# Shaping an antibody against a bacterial cyclic nucleotide-binding domain

The binder, an antibody Fv, covers a patch of helices and loops on a bacterial cyclic nucleotide-binding domain-containing protein. This surface mixes charged side chains with small alanines and an aromatic ring. All structures and binding outcomes here come from computational prediction, not measurement.

Target sequence: MAPSPETLAFLREVRLFAAFADADLLAVAELLRTRTLRRRQVLFREGDRGDEMFIVRRGTMLVSKEITGKVEQVLVRVEAGDFFGEMSLLDGSPRSASVQADTDATLLVLGRESLQVLTDHAPHAAAVFFYSMVQVFIERLRRSTLQVAEATRWGLEATGLDVDSR

Starting antibody: VH: QVQLQQSGAEVKKPGSSVKVSCKASGGTESSYLLSWVRQAPGQGLEWMGGINYSYGTANYAQKFQGRVTITADESTSTAYMELSSLRSEDTAVYYCAQSKSKTFKFDYWGKGTLVTVSS VL: SYVLTQPPSASGTPGQRVAISCSGSNSIIFFFVFHWYQQLPGAAPKLLIYSNSNRPSGVPDRFSGSNSGTSASLAISRLQSEDEADYYCAADPLSTYTLVFGGGTKVTVL

Predicted structure:
């Protein structure tokens, strides 16, 4: 199914796809499906099986986890240009959190079979895709590591256990 | 159409600091990245660092790590770049540049602020 | 860290095609995101090409970009006198929110 010019223009501004040459971008874009959600509609719940990842084309999605059996904590707000759900797509694990629409939303969807088609028929596009995904994960991991280090230092300072070595 | 208004030219002595401002006006689109890019006389462009508004974090070129601090005040739509321990080599035009995406496609540029460092 | 190498100058006559190369020197990074900026004399830089090959609104179609992994090229077809400027490539490695500029290429229209 041929992607719209508007979809292609959007993907070119998404960090995950910014390194793609035009032919590679078209190969991926042809495999994306569109899904619309109304505000407050649940896309999936923690523990569900899943084999799709989602790119937010429009709107905002809320990622949450249940912390006490009664209360859900919002972990992250996913805005246009960001993606989620890739862990279940890549390794088959159950959904690690619940996701619902915060606003009316439009998602671009990449399923496991589509990813297989990409790797089989457009291997250069697949290489750029996986390389770019790895770079995004590296950035996320570095940022998460810094957040943990900051929280640990905060805890040490608050308890008086911090040793003044500089 | 976003416009980036920078603070005026400054003359500084070696060892001091400078703080340049960049105020955004006129646009309705979200800004994702704002960067500071400098250009010494007769030289090329040099990326110094920038702020990612989505995470509220600043990133710096290794050359400037420890001397530059980039901050933003969203209530006034103003970003700041402070460069400390100035040397004569820091004489340059300092540009702010803004991207409408999380890529470094700088859609908007300020006109630049000349900082002169001399004894 | 990585370095982007551009030729220091390029020239052509009106109507000709000029190409400017940009090569990364880091063997660990396999794919960059490349952008190109034009700087007219006395002016701030202006976005010319982004994400390897895309033209923002208002940039003539005689400017085109291409890339191959760690290298990029800017082509100016149907060269005009107003194209006399400095041209900078810039690269983003994706694993950080950082950027590096090339040294710039001065294009002269003969």
């Amino acid at each position: 199914m041929a992607p719209s010019p508007e979809t292609l223009a959007f993907l070119r501004e998404v960090r995950l796809f910014a390194a793609f040459a035009d032919a590679d971008l078209l190969a991926v874009a042809e495999l994306l499906r569109t899904r619309t959600l109304r505000r407050r509609q649940v896309l999936f719940r923690e523990g569900d099986r899943g084999d799709e990842m989602f790119i937010v084309r429009r709107g905002t999605m809320l990622v949450s986890k249940e912390i006490t059996g009664k209360v859900e904590q919002v972990l992250v707000r996913v805005e246009a240009g960001d993606f989620f759900g890739e862990m279940s797509l890549l390794d088959g694990s159950p959904r690690s959190a619940s996701v619902q629409a915060d606003t009316d939303a439009t998602l671009l969807v990449l399923g496991r079979e589509s990813l297989q088609v990409l790797t089989d028929h457009a291997p250069h596009a697949a290489a750029v895709f996986f390389y770019s995904m790895v770079q995004v994960f590296i950035e996320r991991l570095r940022r998460s590591t810094l957040q943990v280090a900051e929280a640990t230092r905060w805890g040490l300072e608050a308890t008086g256990l911090d040793v003044d070595s500089r | 159409q976003v416009q980036l208004q920078q603070s005026g030219a400054e003359v500084k002595k070696p060892g001091s600091s400078v703080k340049v401002s960049c105020k955004a006006s006129g646009g309705t689109e979200s800004s994702y990245l704002l960067s500071w890019v400098r250009q010494a006389p007769g030289q090329g462009l040099e990326w110094m660092g920038g702020i990612n508004y989505s995470y509220g974090t600043a990133n710096y070129a290794q050359k400037f790590q420890g001397r530059v601090t980039i901050t933003a005040d969203e209530s006034t739509s103003t970003a700041y770049m402070e460069l400390s321990s100035l040397r004569s080599e820091d004489t340059a035009v300092y540009y702010c540049a803004q991207s409408k995406s999380k890529t470094f496609k700088f859609d908007y540029w300020g006109k630049g602020t000349l900082v002169t460092v001399s004894s | 860290s990585y370095v982007l190498t551009q030729p220091p100058s390029a020239s052509g006559t009106p109507g000709q095609r000029v190409a400017i190369s940009c090569s990364g020197s880091n063997s660990i990074i396999f794919f960059f995101v490349f952008h190109w900026y034009q700087q007219l004399p006395g002016a701030a830089p202006k976005l010319l090409i982004y994400s390897n090959s895309n033209r923002p609104s208002g940039v003539p179609d005689r400017f085109s970009g291409s890339n191959s992994g760690t290298s990029a090229s800017l082509a100016i077809s149907r060269l005009q006198s107003e194209d006399e400027a400095d041209y900078y490539c810039a690269a983003d490695p994706l694993s950080t929110y950082t950027l590096v500029f090339g040294g710039g290429t001065k294009v002269t229209v003969l």

Numbering is sequential along each chain. Antibody residues are marked heavy or light, and all others belong to the target. Each variant is built on and compared with the incumbent, the best design so far.

## Light I29M/F31V/D92Q

Q: What happens when CDR-L1 loses a ring and CDR-L3 a charge?

A: Predicted binding is much weaker, with no reliable pose. In the incumbent, light Ile29 grazes Tyr131, light Phe31 rests on Val128 and Tyr131, and light Asp92 forms a salt bridge with Arg15. Neutral glutamine cannot keep that bridge, one possible cause.

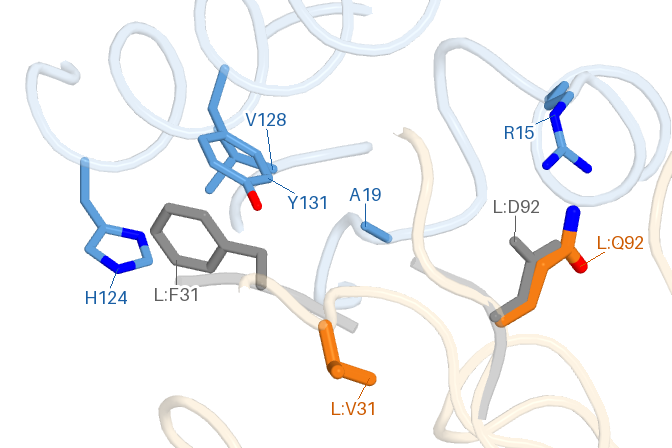
Light F31V/D92Q overlaid on the earlier pose, with old side chains gray, new ones orange, and target residues including Arg15, Val128 and Tyr131 blue. Dashes in these pictures mark polar contacts in a single prediction; the text counts only contacts that most of the models share.

## Heavy T103F, light Y50L

Q: What if CDR-H3 gains a ring and the light framework loses one?

A: Predicted binding is greatly reduced, and the pose is uncertain. Heavy Thr103 originally sits against Glu13, while light Tyr50 brushes Arg12 and Glu13. Phenylalanine may be too bulky for this shared space.

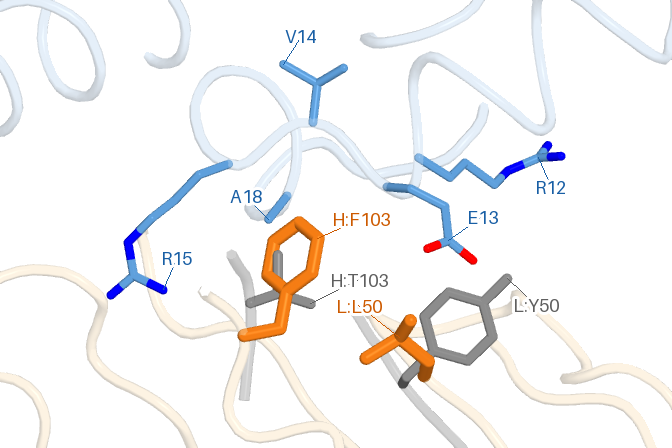
Heavy T103F and light Y50L near Arg12 and Glu13.

## Heavy F104L, light F30G/F31L

Q: How does replacing three phenylalanines in CDR-H3 and CDR-L1 fare?

A: Predicted binding is improved, making this the incumbent. Light Gly30 gives up packing and a backbone hydrogen bond with Tyr131, but light Leu31 provides both. Heavy Leu104, like its predecessor, only skims Arg15. Heavy Ser101 gains a hydrogen bond to Glu13's backbone, while CDR-L2 loses those to the Arg12 and Ala19 backbones. Smaller side chains may let the loops settle differently.

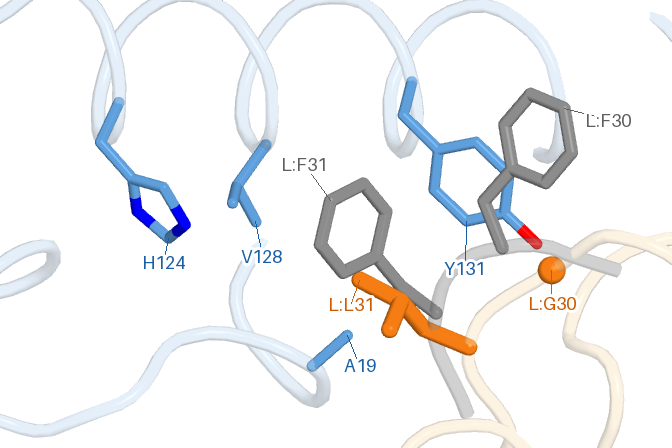
Light F30G/F31L near Val128 and Tyr131.

## Heavy Y55N, light I28K

Q: What comes of an amide in CDR-H2 and a lysine in CDR-L1?

A: The variant is predicted to bind more tightly and becomes the incumbent. Heavy Asn55 scarcely reaches Arg143, which the tyrosine leaned on and hydrogen-bonded. Light position 28 has no lasting contact either way. Light Leu31 gains packing with Ser132 and Gln135, so the benefit may be indirect.

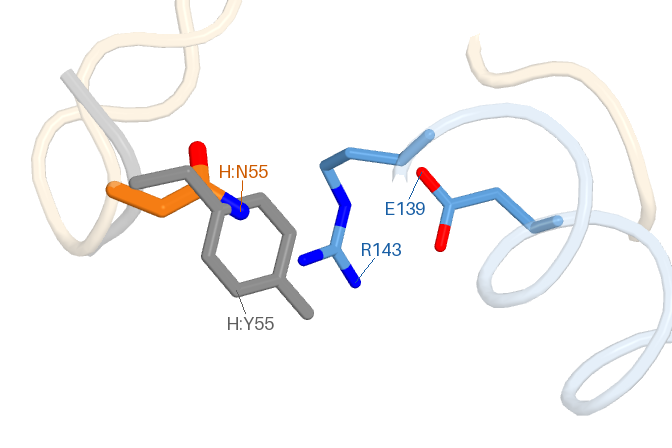
Heavy Y55N near Glu139 and Arg143.

## Light N52H/D92S

Q: How do histidine in CDR-L2 and serine in CDR-L3 perform?

A: Predicted binding is far weaker, without a dependable pose. The incumbent's light Asn52 only grazes Ala18, so removing the charge that pairs light Asp92 with Arg15 seems the likelier cause.

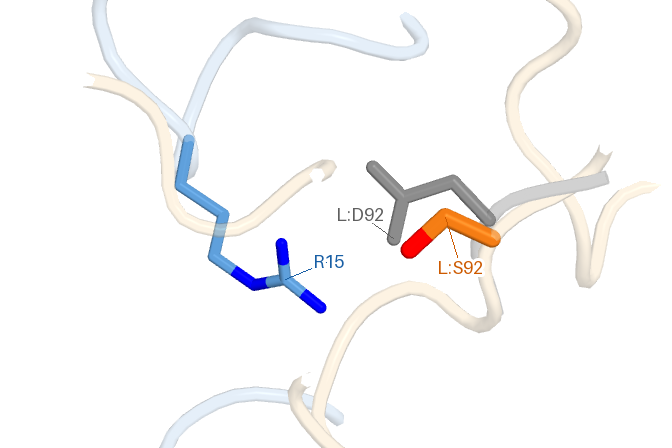
Light D92S beside Arg15, overlaid on the earlier pose.

## Heavy S101E, light G30K

Q: What if small residues in CDR-H3 and CDR-L1 become long and charged?

A: Predicted binding falls sharply, and no clear pose emerges. Heavy Ser101 normally hydrogen-bonds to Glu13's backbone, where glutamate could repel the target's acid. Lysine also adds bulk where light Gly30 skims Tyr131 and Gln135.

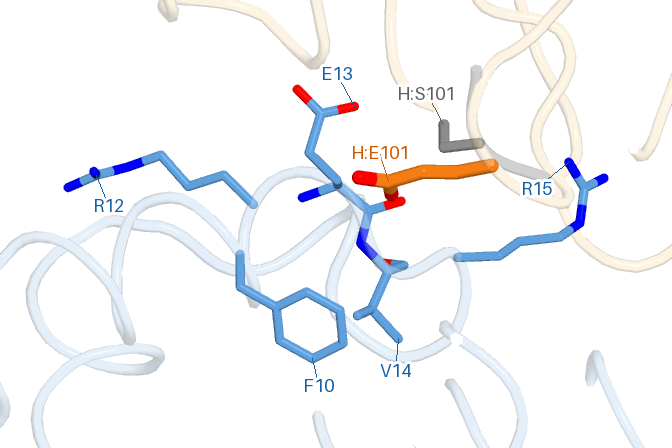
Heavy S101E near Glu13 and Arg15, overlaid on the earlier pose.

## Light S51I/Y97F

Q: What follows when CDR-L2 and CDR-L3 each lose a hydroxyl?

A: The variant is predicted to bind much more weakly and cannot be placed reliably. In the incumbent, light Ser51 fits against Ala18, and light Tyr97 against Arg15 and Glu139. Isoleucine may crowd the first site, and phenylalanine may suit the charged second site less well.

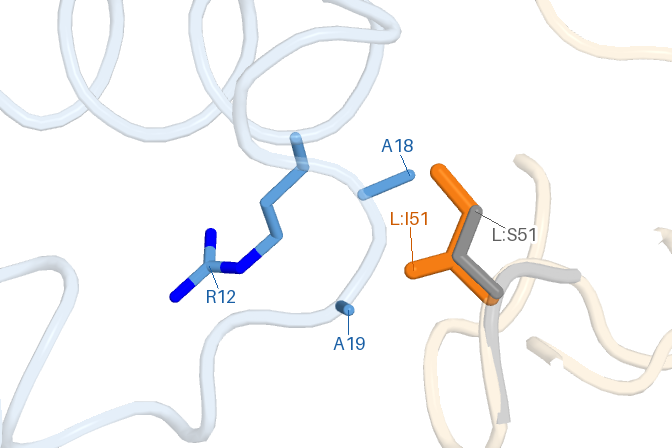
Light S51I near Arg12, Ala18 and Ala19, overlaid on the earlier pose.

## Heavy Y32A/S101D

Q: What do alanine in CDR-H1 and aspartate in CDR-H3 do?

A: They greatly reduce predicted binding and leave the pose unresolved. Alanine removes heavy Tyr32's packing on Glu79 and hydrogen bond to Ala80's backbone. Aspartate puts an acid where heavy Ser101 meets Glu13, again suggesting repulsion.

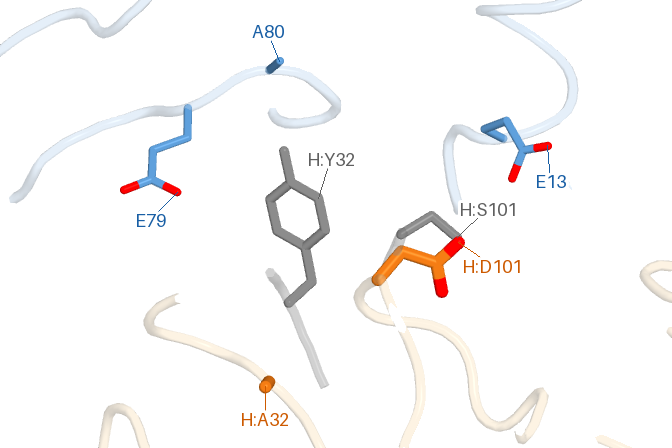
Heavy Y32A/S101D with Glu13, Glu79 and Ala80.

## Heavy S101F, light Y50D

Q: How about a ring in CDR-H3 and an acid in the light framework?

A: Predicted binding is weaker. Heavy Phe101 lies against Phe10, Glu13 and Ala80 but lacks serine's hydrogen bond. Light Asp50 loses the tyrosine's packing and hydrogen bond with Glu13. Added packing apparently cannot replace these polar contacts.

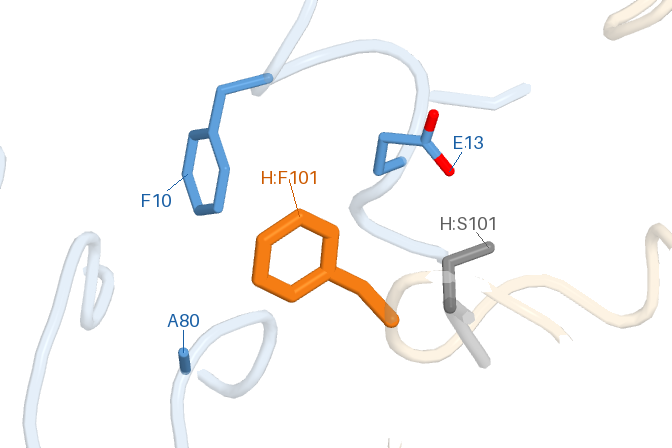
Heavy S101F with Phe10, Glu13 and Ala80.

## Light N54Q/D92K

Q: What results from a longer amide in CDR-L2 and a reversed charge in CDR-L3?

A: Predicted binding is much weaker, with no trustworthy pose. The incumbent's light Asn54 rests on and hydrogen-bonds to Arg12, a fit that extra length could disturb. Light Lys92 replaces Arg15's acidic partner and probably repels the arginine.

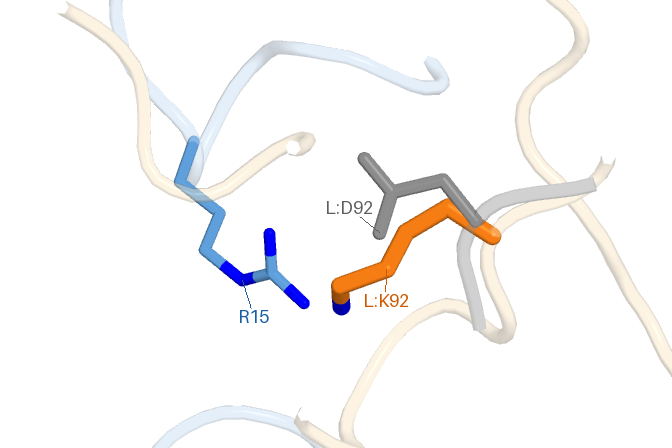
Light D92K beside Arg15, overlaid on the earlier pose.

## Heavy T103Q/K105R, light Y97Q

Q: What if both CDR3 loops take glutamine, and a lysine becomes arginine?

A: Predicted binding drops steeply. Heavy Arg105 keeps the Glu13 salt bridge, and heavy Gln103 adds Glu13 packing and a hydrogen bond to Arg12's backbone. However, light Gln97 retains Glu139 but leaves Arg15, and heavy Lys102 loses its backbone hydrogen bond to Arg15. Losses around this arginine may outweigh the gains.

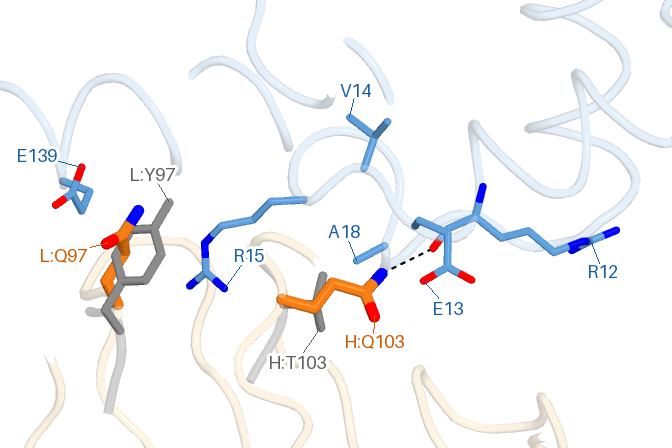
Heavy T103Q and light Y97Q with Arg12, Glu13, Arg15 and Glu139.

## Heavy Y32F/T103V

Q: What follows when CDR-H1 and CDR-H3 each lose a hydroxyl?

A: Predicted binding is stronger, and this variant becomes the incumbent. Heavy Val103, similar in shape to threonine, turns a glancing contact with Glu13 into packing, and heavy Ser101 gains a hydrogen bond to that side chain. This may offset heavy Phe32's fading contact with Glu79 and Ala80.

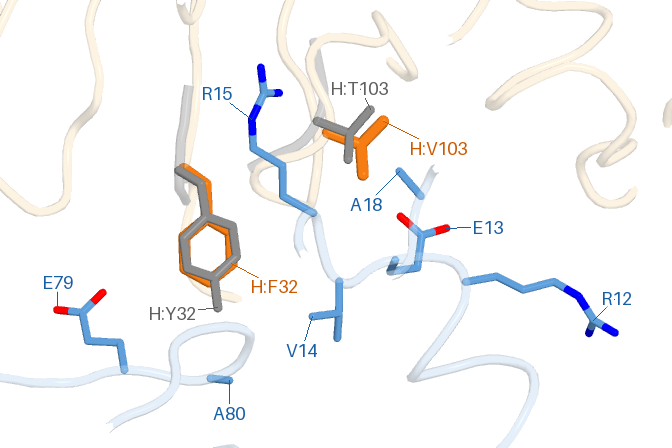
Heavy Y32F/T103V with Glu13, Glu79 and Ala80.

## Light V33M/S51W

Q: How do larger side chains in CDR-L1 and CDR-L2 fare?

A: The variant is predicted to bind far more weakly, with no settled pose. In the incumbent, light Val33 meets Ala18 and Ala19, and light Ser51 meets Ala18. Such close approach to alanines probably leaves little spare room.

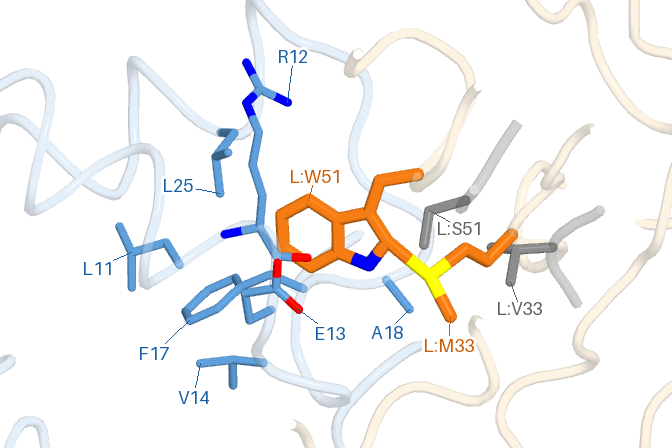
Light V33M/S51W near Arg12, Phe17 and Ala18.

## Heavy N52I/S54I, light G30V

Q: What do branched hydrophobic residues bring to CDR-H2 and CDR-L1?

A: Predicted binding is greatly reduced. Heavy Ile54 trades serine's Glu79 hydrogen bond for packing on Arg77 and Glu79, while heavy position 52 still lacks stable contact. Light Val30 merely brushes Tyr131, and light Pro93 loses its backbone hydrogen bond to Arg15. These contacts do not fully explain so large a drop.

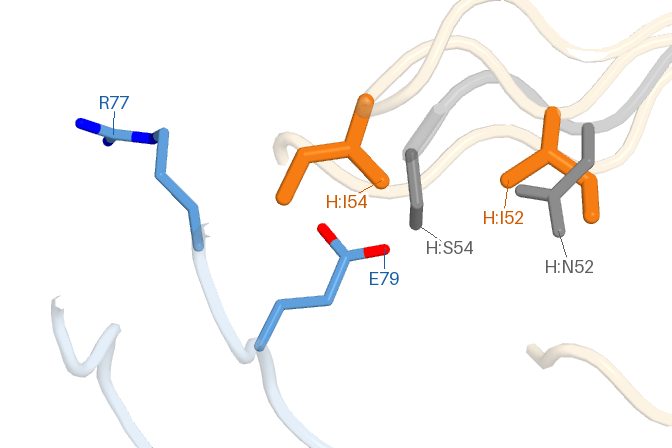
Heavy N52I/S54I near Arg77 and Glu79.

## Heavy N52I/S101T

Q: What if isoleucine in CDR-H2 accompanies threonine in CDR-H3?

A: Predicted binding is reduced. Heavy Thr101 keeps the hydrogen bond to Glu13's backbone but not to its side chain. Heavy position 52 stays unengaged, and heavy Ser54 loses its Glu79 hydrogen bond. Either loss could matter.

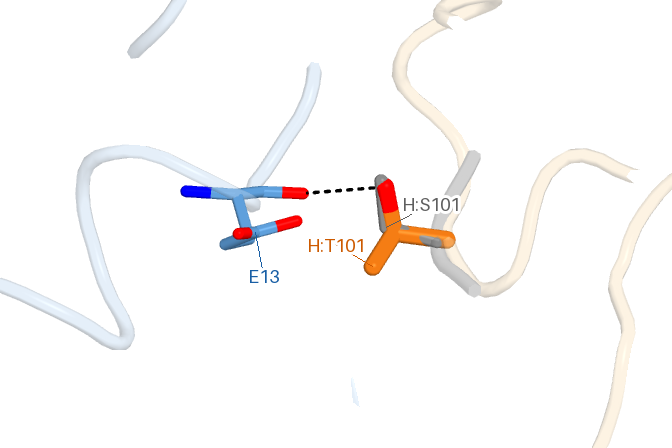
Heavy S101T beside Glu13.

## Light I29L/L94T/Y97D

Q: How does a more polar CDR-L3 perform alongside leucine in CDR-L1?

A: Predicted binding is far weaker. Light Thr94 loses leucine's contacts with Arg15 and Gln135. Light Asp97 swaps tyrosine's packing for an Arg15 salt bridge but sits near Glu139, where repulsion is likely. Light Leu29's new backbone hydrogen bond to Tyr131 apparently cannot compensate.

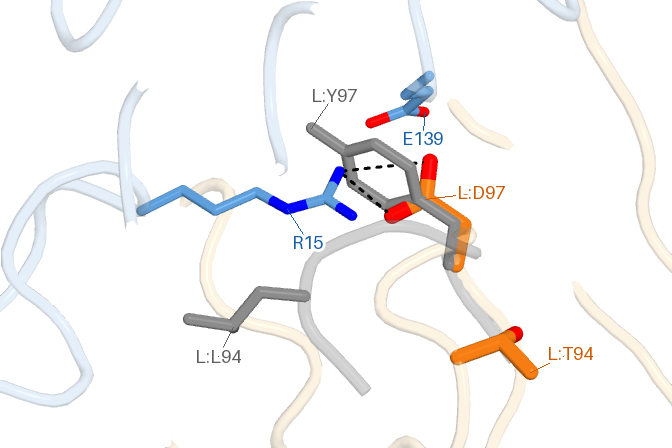
Light L94T/Y97D near Arg15 and Glu139, with the old binder overlaid on the new pose.

## Heavy S54I/S101T

Q: What happens when serines in CDR-H2 and CDR-H3 become branched residues?

A: The variant is predicted to bind more weakly. Heavy Ile54 again exchanges its Glu79 hydrogen bond for packing, although heavy Asn52 and heavy Lys102 now engage that acid. Heavy Thr101 and light Tyr50 both lose hydrogen bonds to Glu13's side chain, a plausible cost.

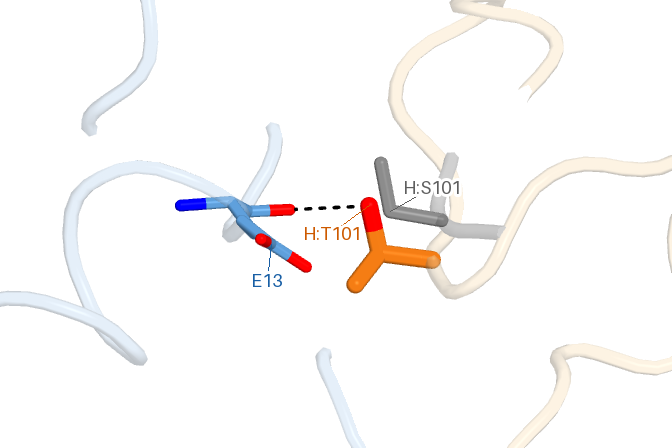
Heavy S101T next to Glu13.

## What this target wants

The best design carries heavy Y32F/Y55N/T103V/F104L and light I28K/F30G/F31L. It is predicted to bind much more tightly than the start, with a confidently modelled interface.

Final antibody: VH: QVQLQQSGAEVKKPGSSVKVSCKASGGTESSFLLSWVRQAPGQGLEWMGGINYSNGTANYAQKFQGRVTITADESTSTAYMELSSLRSEDTAVYYCAQSKSKVLKFDYWGKGTLVTVSS VL: SYVLTQPPSASGTPGQRVAISCSGSNSKIGLFVFHWYQQLPGAAPKLLIYSNSNRPSGVPDRFSGSNSGTSASLAISRLQSEDEADYYCAADPLSTYTLVFGGGTKVTVL

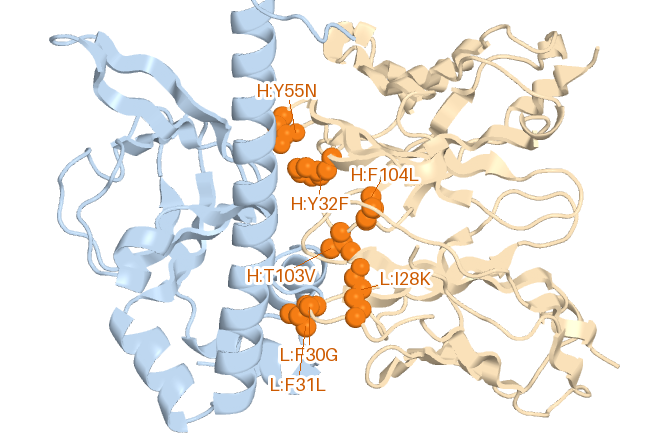
The final complex, with the target pale blue, the binder pale orange and side chains changed from the start as orange spheres.

Because changes always come in groups, individual preferences are inferences. Around Arg15, the predictions favor an acid at light 92, with light Leu94 and light Tyr97 packing alongside. Heavy Lys102 also holds Arg15 through its backbone while pairing with Asp82.

Around Glu13, they favor a small hydrogen-bond donor in heavy Ser101, compact heavy Val103, positive heavy Lys105 and the ring and hydroxyl of light Tyr50. Near Tyr131, they favor light Gly30 together with aliphatic light Leu31.

The predictions disfavor removing the acid at light 92, placing acids or larger residues at heavy 101, and adding bulk at light 33 and light 51 opposite Ala18. They also disfavor trading heavy Ser54's hydrogen bond with Glu79 for hydrophobic packing.